A nanobody against a SUMO-like protein from Salvia hispanica

The starting design is a nanobody modelled against small ubiquitin-related modifier 2-like from Salvia hispanica, possibly just one domain of it. Structures and effects alike come from computed predictions, not measurements.

Target: MADAKIEISFKNQAGEQMYVRVKVSTEIKRLLKSYCIQKHLEYGTVDFYLEGIRVPRIGTIGQAGLKDDDIIDVVAPVFGGGPSNPSC

Starting nanobody: EVQLVESGGGVVQPGGSLRLSCAASGSISSFDMMAWYRQAPGKQRELVALILSDGRTASADSVKGRFTISRVNAKDTVYLQMNSLRPEDTALYYCYMGRPFGRTLYRYWGQGTLVTVSS

Modelled complex:
């Protein structure tokens, strides 16, 4: 059984890292939602990337290929504008 | 089977500007996410900026206000406008495009274009 634990981190757009120790058998959705709860974020408002790969929302940490010392990029994309987007 | 070719890198003085281009050999409208990453010597590759298929963007705070990602779907090209360059922006810059398919992520990386900021 895969009861091994790894330590990973989340790095937000400000460069702040939060470290988490998890079992490789942990569901990745639980991990991502837990991060959002701790950071007072809505789960659906952020995206998660591992070295250019969108972290899937289903499956386990091990199935997603996460390894010890991996850094997950956390971003909140916004509509960015050309100059023709006056909210008026 | 999609190939990405970056261009626009070079040597520039601090405070200068560069515009990186990433030309795709196929339609970029089929990708969920397009991005620029960079890797400086001795450091891990880091996300610089991304643009999603619906036009939303995000960037690292360290480049916010200085770098702008954009795309022109008709040219199958993604750009990174880099202003107010600093020596710490020196890195190899990679274009990335990805789309999920079931449990498989189809991902494409360019070979990189070097940006050197020094006097």
């Amino acid at each position: 059984m895969a009861d091994a634990k790894i330590e990973i981190s989340f790095k937000n757009q400000a460069g702040e890292q939060m470290y988490v120790r998890v079992k490789v058998s942990t569901e990745i959705k639980r991990l991502l939602k837990s991060y959002c709860i701790q950071k007072h974020l809505e789960y659906g408002t952020v995206d998660f990337y591992l070295e250019g790969i969108r972290v899937p929302r289903i499956g386990t940490i091990g199935q997603a290929g996460l390894k010890d010392d991996d850094i997950i990029d956390v971003v909140a994309p916004v509509f960015g504008g050309g100059p023709s987007n006056p909210s008026c | 089977e999609v190939q990405l070719v970056e261009s626009g890198g070079g040597v520039v003085q601090p405070g200068g500007s560069l515009r990186l281009s990433c030309a795709a050999s196929g339609s970029i409208s089929s990708f969920d996410m397009m991005a620029w990453y960079r890797q400086a010597p001795g450091k891990q590759r880091e996300l610089v900026a991304l643009i999603l298929s619906d036009g939303r963007t995000a960037s690292a705070d360290s480049v916010k206000g200085r770098f702008t990602i954009s795309r022109v779907n008709a040219k199958d090209t993604v750009y990174l406008q880099m202003n107010s360059l600093r020596p710490e922006d020196t890195a190899l810059y990679y274009c990335y495009m990805g789309r999920p398919f079931g449990r498989t992520l189809y991902r494409y990386w360019g070979q990189g274009t070097l940006v050197t900021v020094s006097s």

Numbering runs sequentially along each chain, without an antibody scheme. The binder's CDR2 lies along the target's Val75 and Pro77 to Phe79. The binder's Met33 and Leu50 rest on target Tyr49, while CDR3 and nearby framework cover the target's Glu51–Gly52–Ile53 loop. Each trial mutates the baseline, the best design so far.

1. Are R56M and T57W expected to enhance or reduce affinity? Reduce it. In the baseline's CDR2, Arg56 lies against target Pro77, Val78 and Phe79, and Thr57 forms a backbone hydrogen bond with Val78. Removing a charge and adding a bulky ring may disturb this stretch, but the variant has no reliable pose to show how.

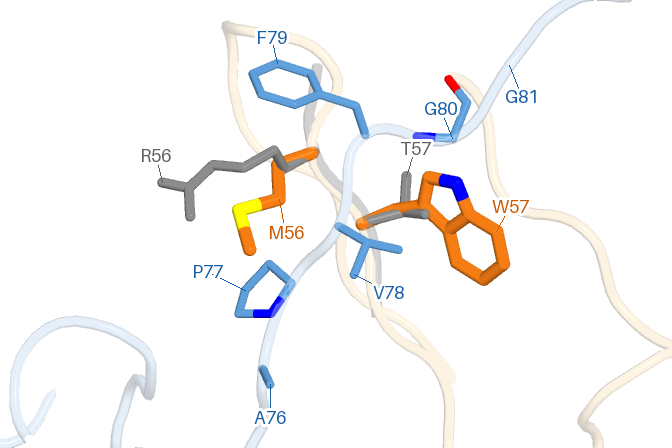
R56M and T57W laid onto the earlier pose near target Pro77 to Phe79, with old side chains gray, new ones orange and target residues blue. These views use one predicted model apiece and draw its polar contacts as dashes; the discussion ignores those that don't recur across predictions.

2. Are T57S and Y96M tolerated without loss of predicted affinity? No, it falls. Serine lacks threonine's methyl group, and methionine lacks the hydroxyl with which CDR3's Tyr96 can hydrogen-bond to the backbone of target Gly52. The model cannot place this variant with confidence, so the cause stays open.

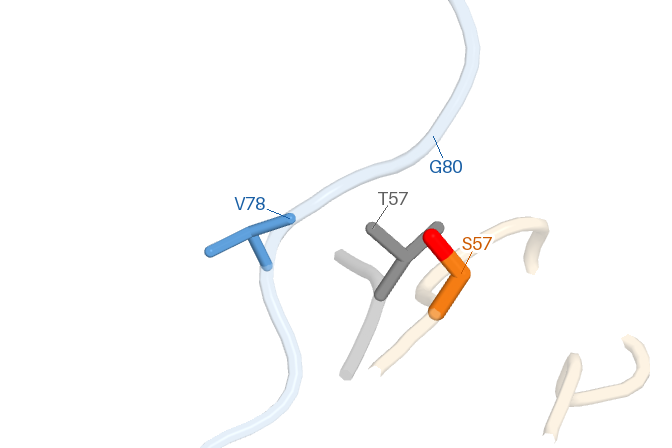
T57S beside target Val78 and Gly80.

3. True or false: D54N and Y96F change predicted binding very little. True, and the baseline stays. Binder residue 54 loses its contact with target Phe79. Phe96 still touches target Gly52 but cannot hydrogen-bond to it, suggesting that this bond is dispensable.

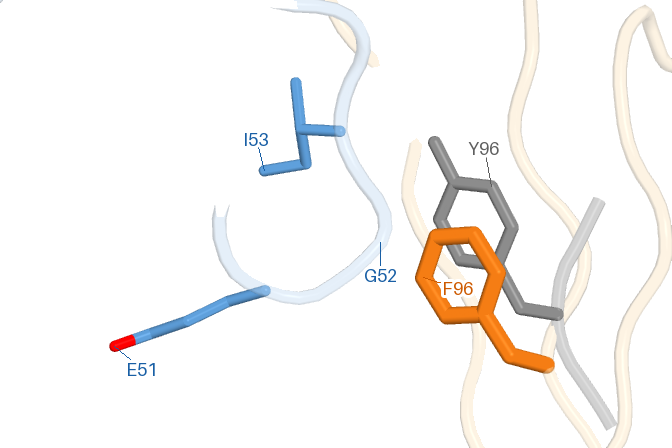
Y96F beside target Glu51, Gly52 and Ile53.

4. Should we expect L50V and R56K to strengthen or weaken binding? Weaken it. Both CDR2 mutations look conservative, yet valine has less reach than the leucine touching target Tyr49, and lysine lacks arginine's flat guanidinium group. Either could matter, but the resulting pose is too uncertain to tell.

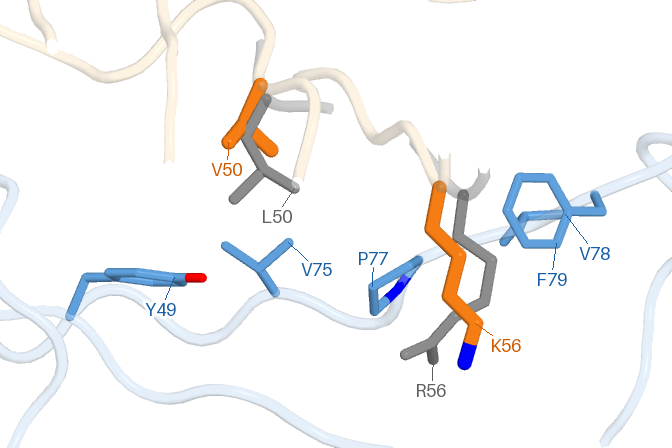
L50V and R56K near target Tyr49, Val75 and Pro77 to Phe79.

5. Does predicted affinity survive Y96L and L105A? Yes, it even improves greatly, and this becomes the baseline. In CDR3, Leu96 gives up the hydrogen bond to target Gly52 but packs against both Glu51 and Gly52. Ala105 loses leucine's marginal contact with target Ile53. The binder's Tyr37 switches its hydrogen bond from target Gly52 to Asp73, and its Asp32 pairs with target Arg54. Smaller side chains may let the surfaces settle together, though neither mutation can claim the gain alone.

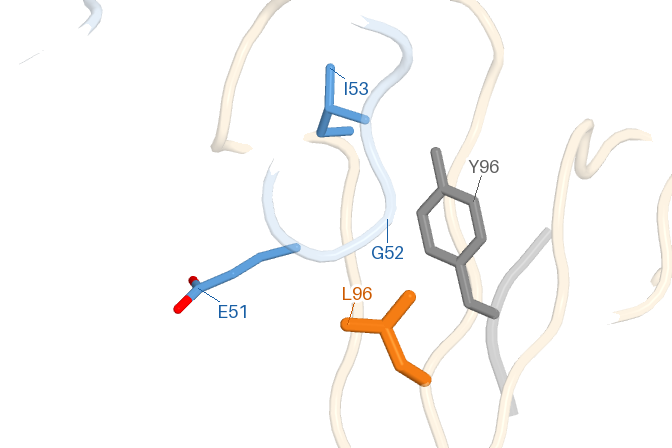
Y96L beside target Glu51, Gly52 and Ile53.

6. True or false: L50Y and G98H leave predicted binding much as it is. False; it deteriorates sharply. In the baseline, the binder's Leu50 now rests on target Val75, and CDR3's Gly98 just grazes target Gly52. Adding rings at both sites could crowd the interface, though no dependable pose emerges to confirm it.

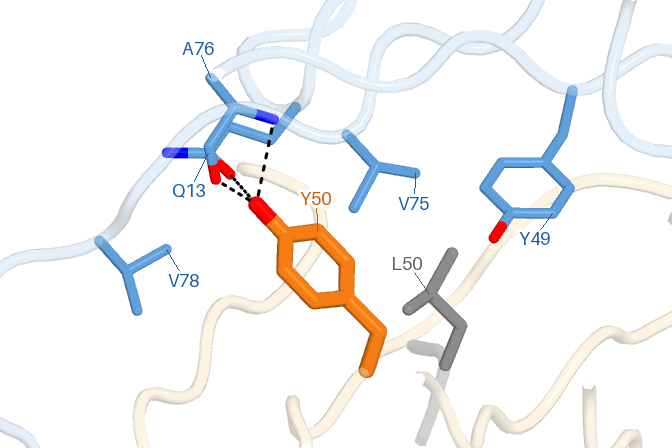
L50Y near target Tyr49, Val75 and Ala76.

7. Do R56L and T57N raise or lower expected affinity? They lower it greatly. Leu56 still lies against target Pro77 to Phe79, and Asn57 keeps the backbone bond to target Val78 while adding a second hydrogen bond there. The pose shifts, however, and these local contacts do not explain the loss.

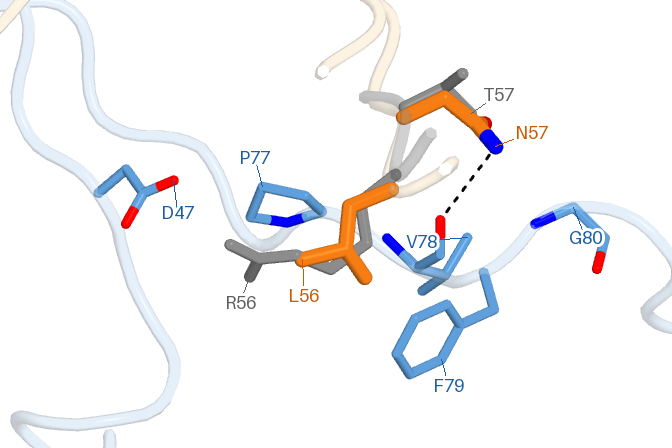
R56L and T57N near target Asp47 and Pro77 to Phe79.

8. Can the binder take R56G and A58L without losing predicted affinity? No, it loses a great deal, and its placement becomes uncertain. Glycine removes the side chain that covers target Pro77 to Phe79. Leucine may also be too large where the binder's Ala58 fits against target Val75 and Pro77.

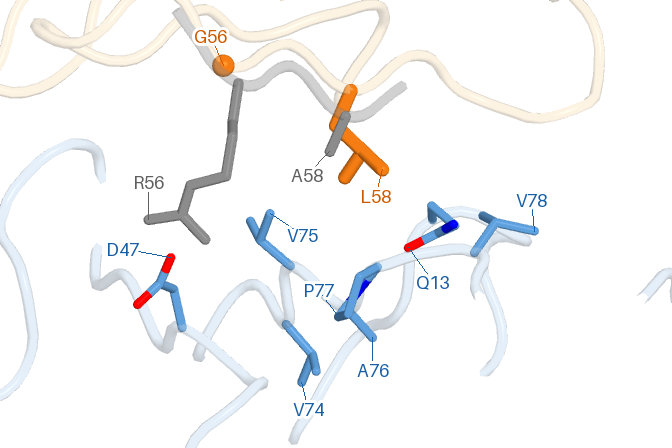
R56G and A58L near target Val75, Pro77 and Val78.

9. True or false: M33Y and T104S make little difference to predicted binding. False; it improves, and both join the baseline. In CDR1, Tyr33 touches target Tyr49 and Gly52 as methionine did, plausibly offering a broader, stiffer surface. CDR3's residue 104 makes no lasting contact before or after. The binder's Pro100 gains packing on target Tyr49 and a backbone hydrogen bond with target Arg54, while its Asp32 loses the salt bridge to that arginine.

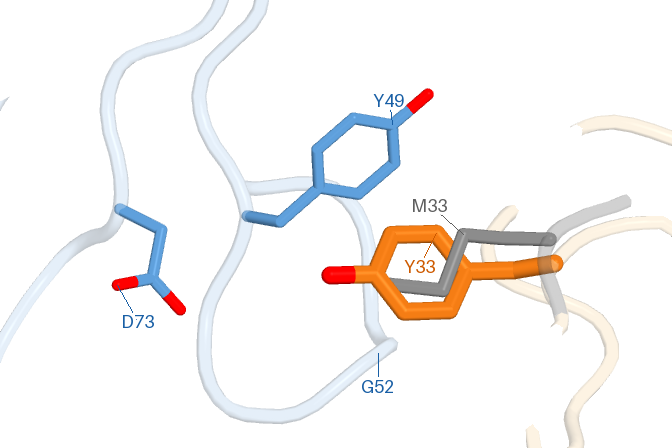
M33Y beside target Tyr49, Gly52 and Asp73.

10. Are R56M and Y106V predicted to help or hurt affinity? Hurt it badly, leaving no trustworthy pose. CDR3's Tyr106 only brushes target Ile53, whereas Arg56 spans target Pro77 to Phe79. Suspicion falls on losing the arginine, although Tyr106 could be supporting its own loop.

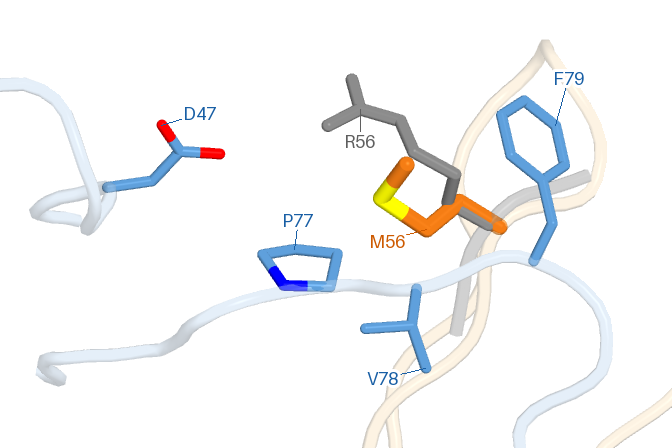
R56M laid onto the earlier pose near target Asp47 and Pro77 to Phe79.

11. Are Y33R and D54G tolerated, as far as predicted affinity goes? No, the loss is large. Arginine puts a flexible, charged chain where the binder's ring meets target Tyr49 and Gly52. Glycine removes the side chain touching target Phe79 and may loosen CDR2. With the pose unresolved, both explanations remain conjecture.

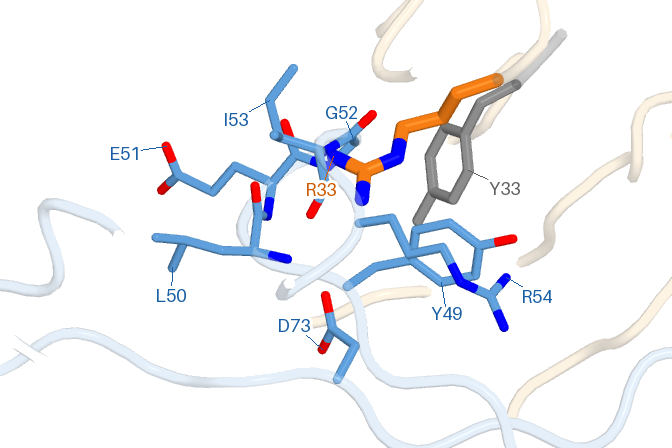
Y33R laid onto the earlier pose near target Tyr49, Gly52 and Arg54.

12. True or false: S59D and F101T hardly alter predicted binding. True, so neither is kept. Binder residue 59 hydrogen-bonds to target Gln13 through its backbone, which aspartate can do as well as serine. In CDR3, Thr101 touches target Arg54 as phenylalanine did, so a ring seems unnecessary there.

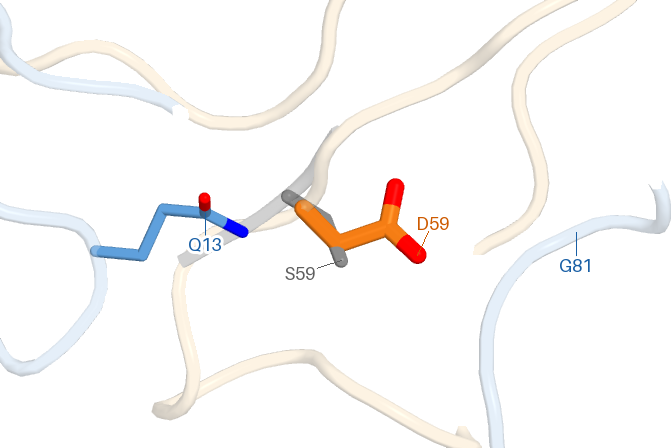
S59D near target Gln13 and Gly81.

13. Are Y33M and L96Y expected to enhance or reduce affinity? Reduce it greatly. Met33 still touches target Tyr49 and Gly52, while Tyr96 regains its hydrogen bond to Gly52 but loses target Glu51. The binder's Tyr37 lets go of target Asp73, and its Pro100 loses target Tyr49 and Arg54. Since A105 and S104 remain in the binder, this double reversal suggests that Tyr33, Leu96 or both account for much of the earlier gains.

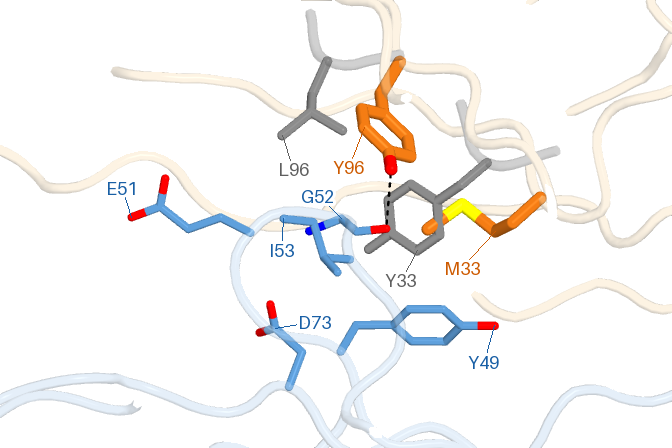
Y33M and L96Y near target Tyr49, Glu51, Gly52 and Asp73.

14. Does predicted affinity hold up under L96F and F101W? No, it drops steeply. Phe96 touches target Gly52 but not Glu51, and Trp101 loses steady contact with target Arg54. Again the binder's Tyr37 parts from target Asp73, and its Pro100 from target Tyr49 and Arg54. A ring at 96 may seat less well than leucine, though tryptophan could share the blame.

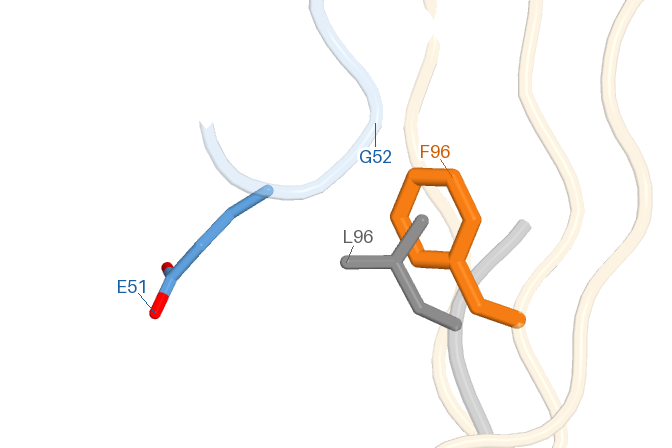
L96F beside target Glu51 and Gly52.

15. True or false: R56H and T57F have little effect on predicted binding. False; it worsens greatly. His56 keeps the contacts with target Pro77 to Phe79, and Phe57 adds packing on target Val78 to its backbone bond. Yet the binder's Asp54 leaves target Phe79, and its Pro100 leaves target Tyr49 and Arg54. Local packing apparently cannot offset losses elsewhere.

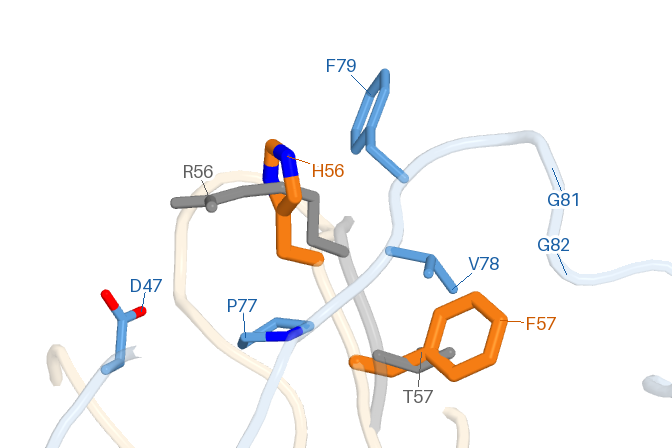
R56H and T57F near target Asp47 and Pro77 to Phe79.

16. Should T57Q and P100I strengthen or weaken predicted binding? Strengthen it, and both enter the baseline. Gln57 preserves the backbone bond with target Val78. In CDR3, Ile100 keeps only target Ile53, giving up proline's contacts with Tyr49 and Arg54. The binder's Arg56 gains a salt bridge with target Asp47, and its Arg107 trades a salt bridge with target Glu51 for a hydrogen bond to the backbone of target Leu50. These new links may explain the gain, but we cannot assign it to either mutation.

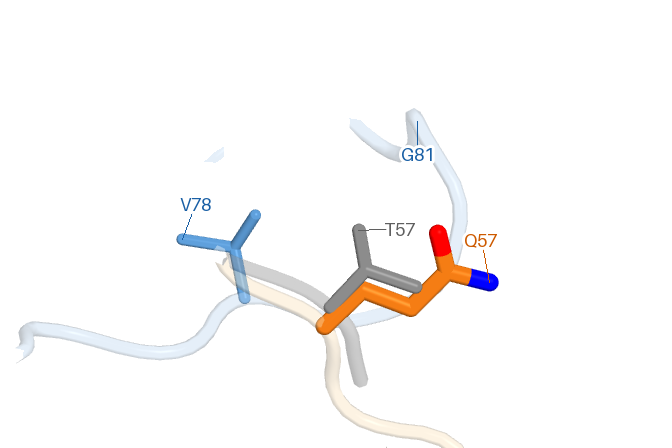
T57Q beside target Val78 and Gly81.

17. Are L50P and L52D tolerated without loss of predicted affinity? No, it falls sharply. In CDR2, Pro50 scarcely reaches target Val75. Asp52 abandons leucine's packing on target Tyr49 and Pro77 and sits near target Asp47, where like charges probably repel. The binder's Glu46 also loses its salt bridge with target Lys11.

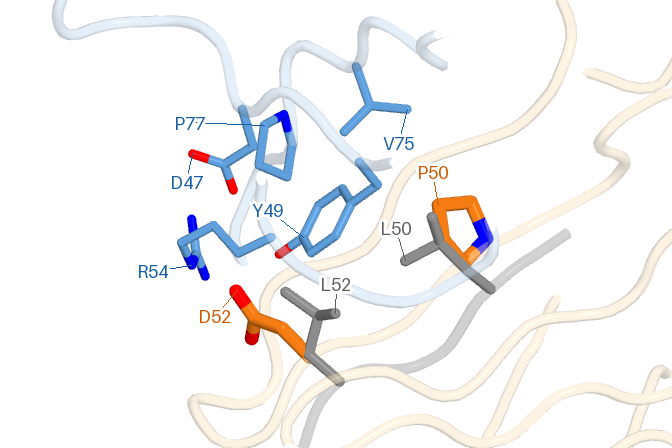
L50P and L52D near target Asp47, Tyr49, Val75 and Pro77.

The best design comes from trial 16 and carries M33Y, T57Q, Y96L, P100I, T104S and L105A. It has a confidently modelled interface and is predicted to bind far better than the starting nanobody.

Final nanobody: EVQLVESGGGVVQPGGSLRLSCAASGSISSFDYMAWYRQAPGKQRELVALILSDGRQASADSVKGRFTISRVNAKDTVYLQMNSLRPEDTALYYCLMGRIFGRSAYRYWGQGTLVTVSS

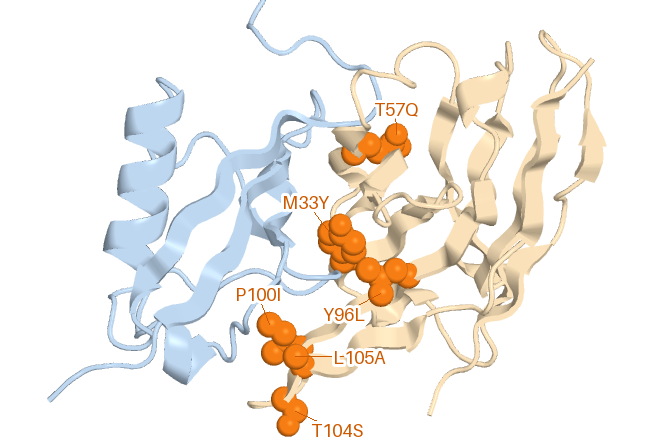
The final complex, with the target pale blue, the binder pale orange and side chains that differ from the start as orange spheres.

What does this target want from a binder? Because mutations came in pairs, single-position preferences are inferences. The predictions favor uncharged cover for the target's Tyr49, Val75 and Pro77: an aromatic ring at binder position 33, leucines at 50 and 52, and a small alanine at 58. Against the target's Glu51–Gly52–Ile53 loop they favor leucine at 96, with Ile100, Ala105 and Arg107 around Ile53.

They also favor binder Arg56, which lies along target Pro77 to Phe79 and can pair with Asp47; every variant replacing it fares worse. Binder residues 57, 59 and 61 hold target Val78 and Gln13 through backbone hydrogen bonds, while the framework's Tyr37 and Glu46 meet target Asp73 and Lys11. The predictions argue against rings at binder positions 50, 57 and 96, proline at 50, extra bulk at 58 or 98, a positive charge at 33, and an acidic side chain at 52, close to the target's Asp47.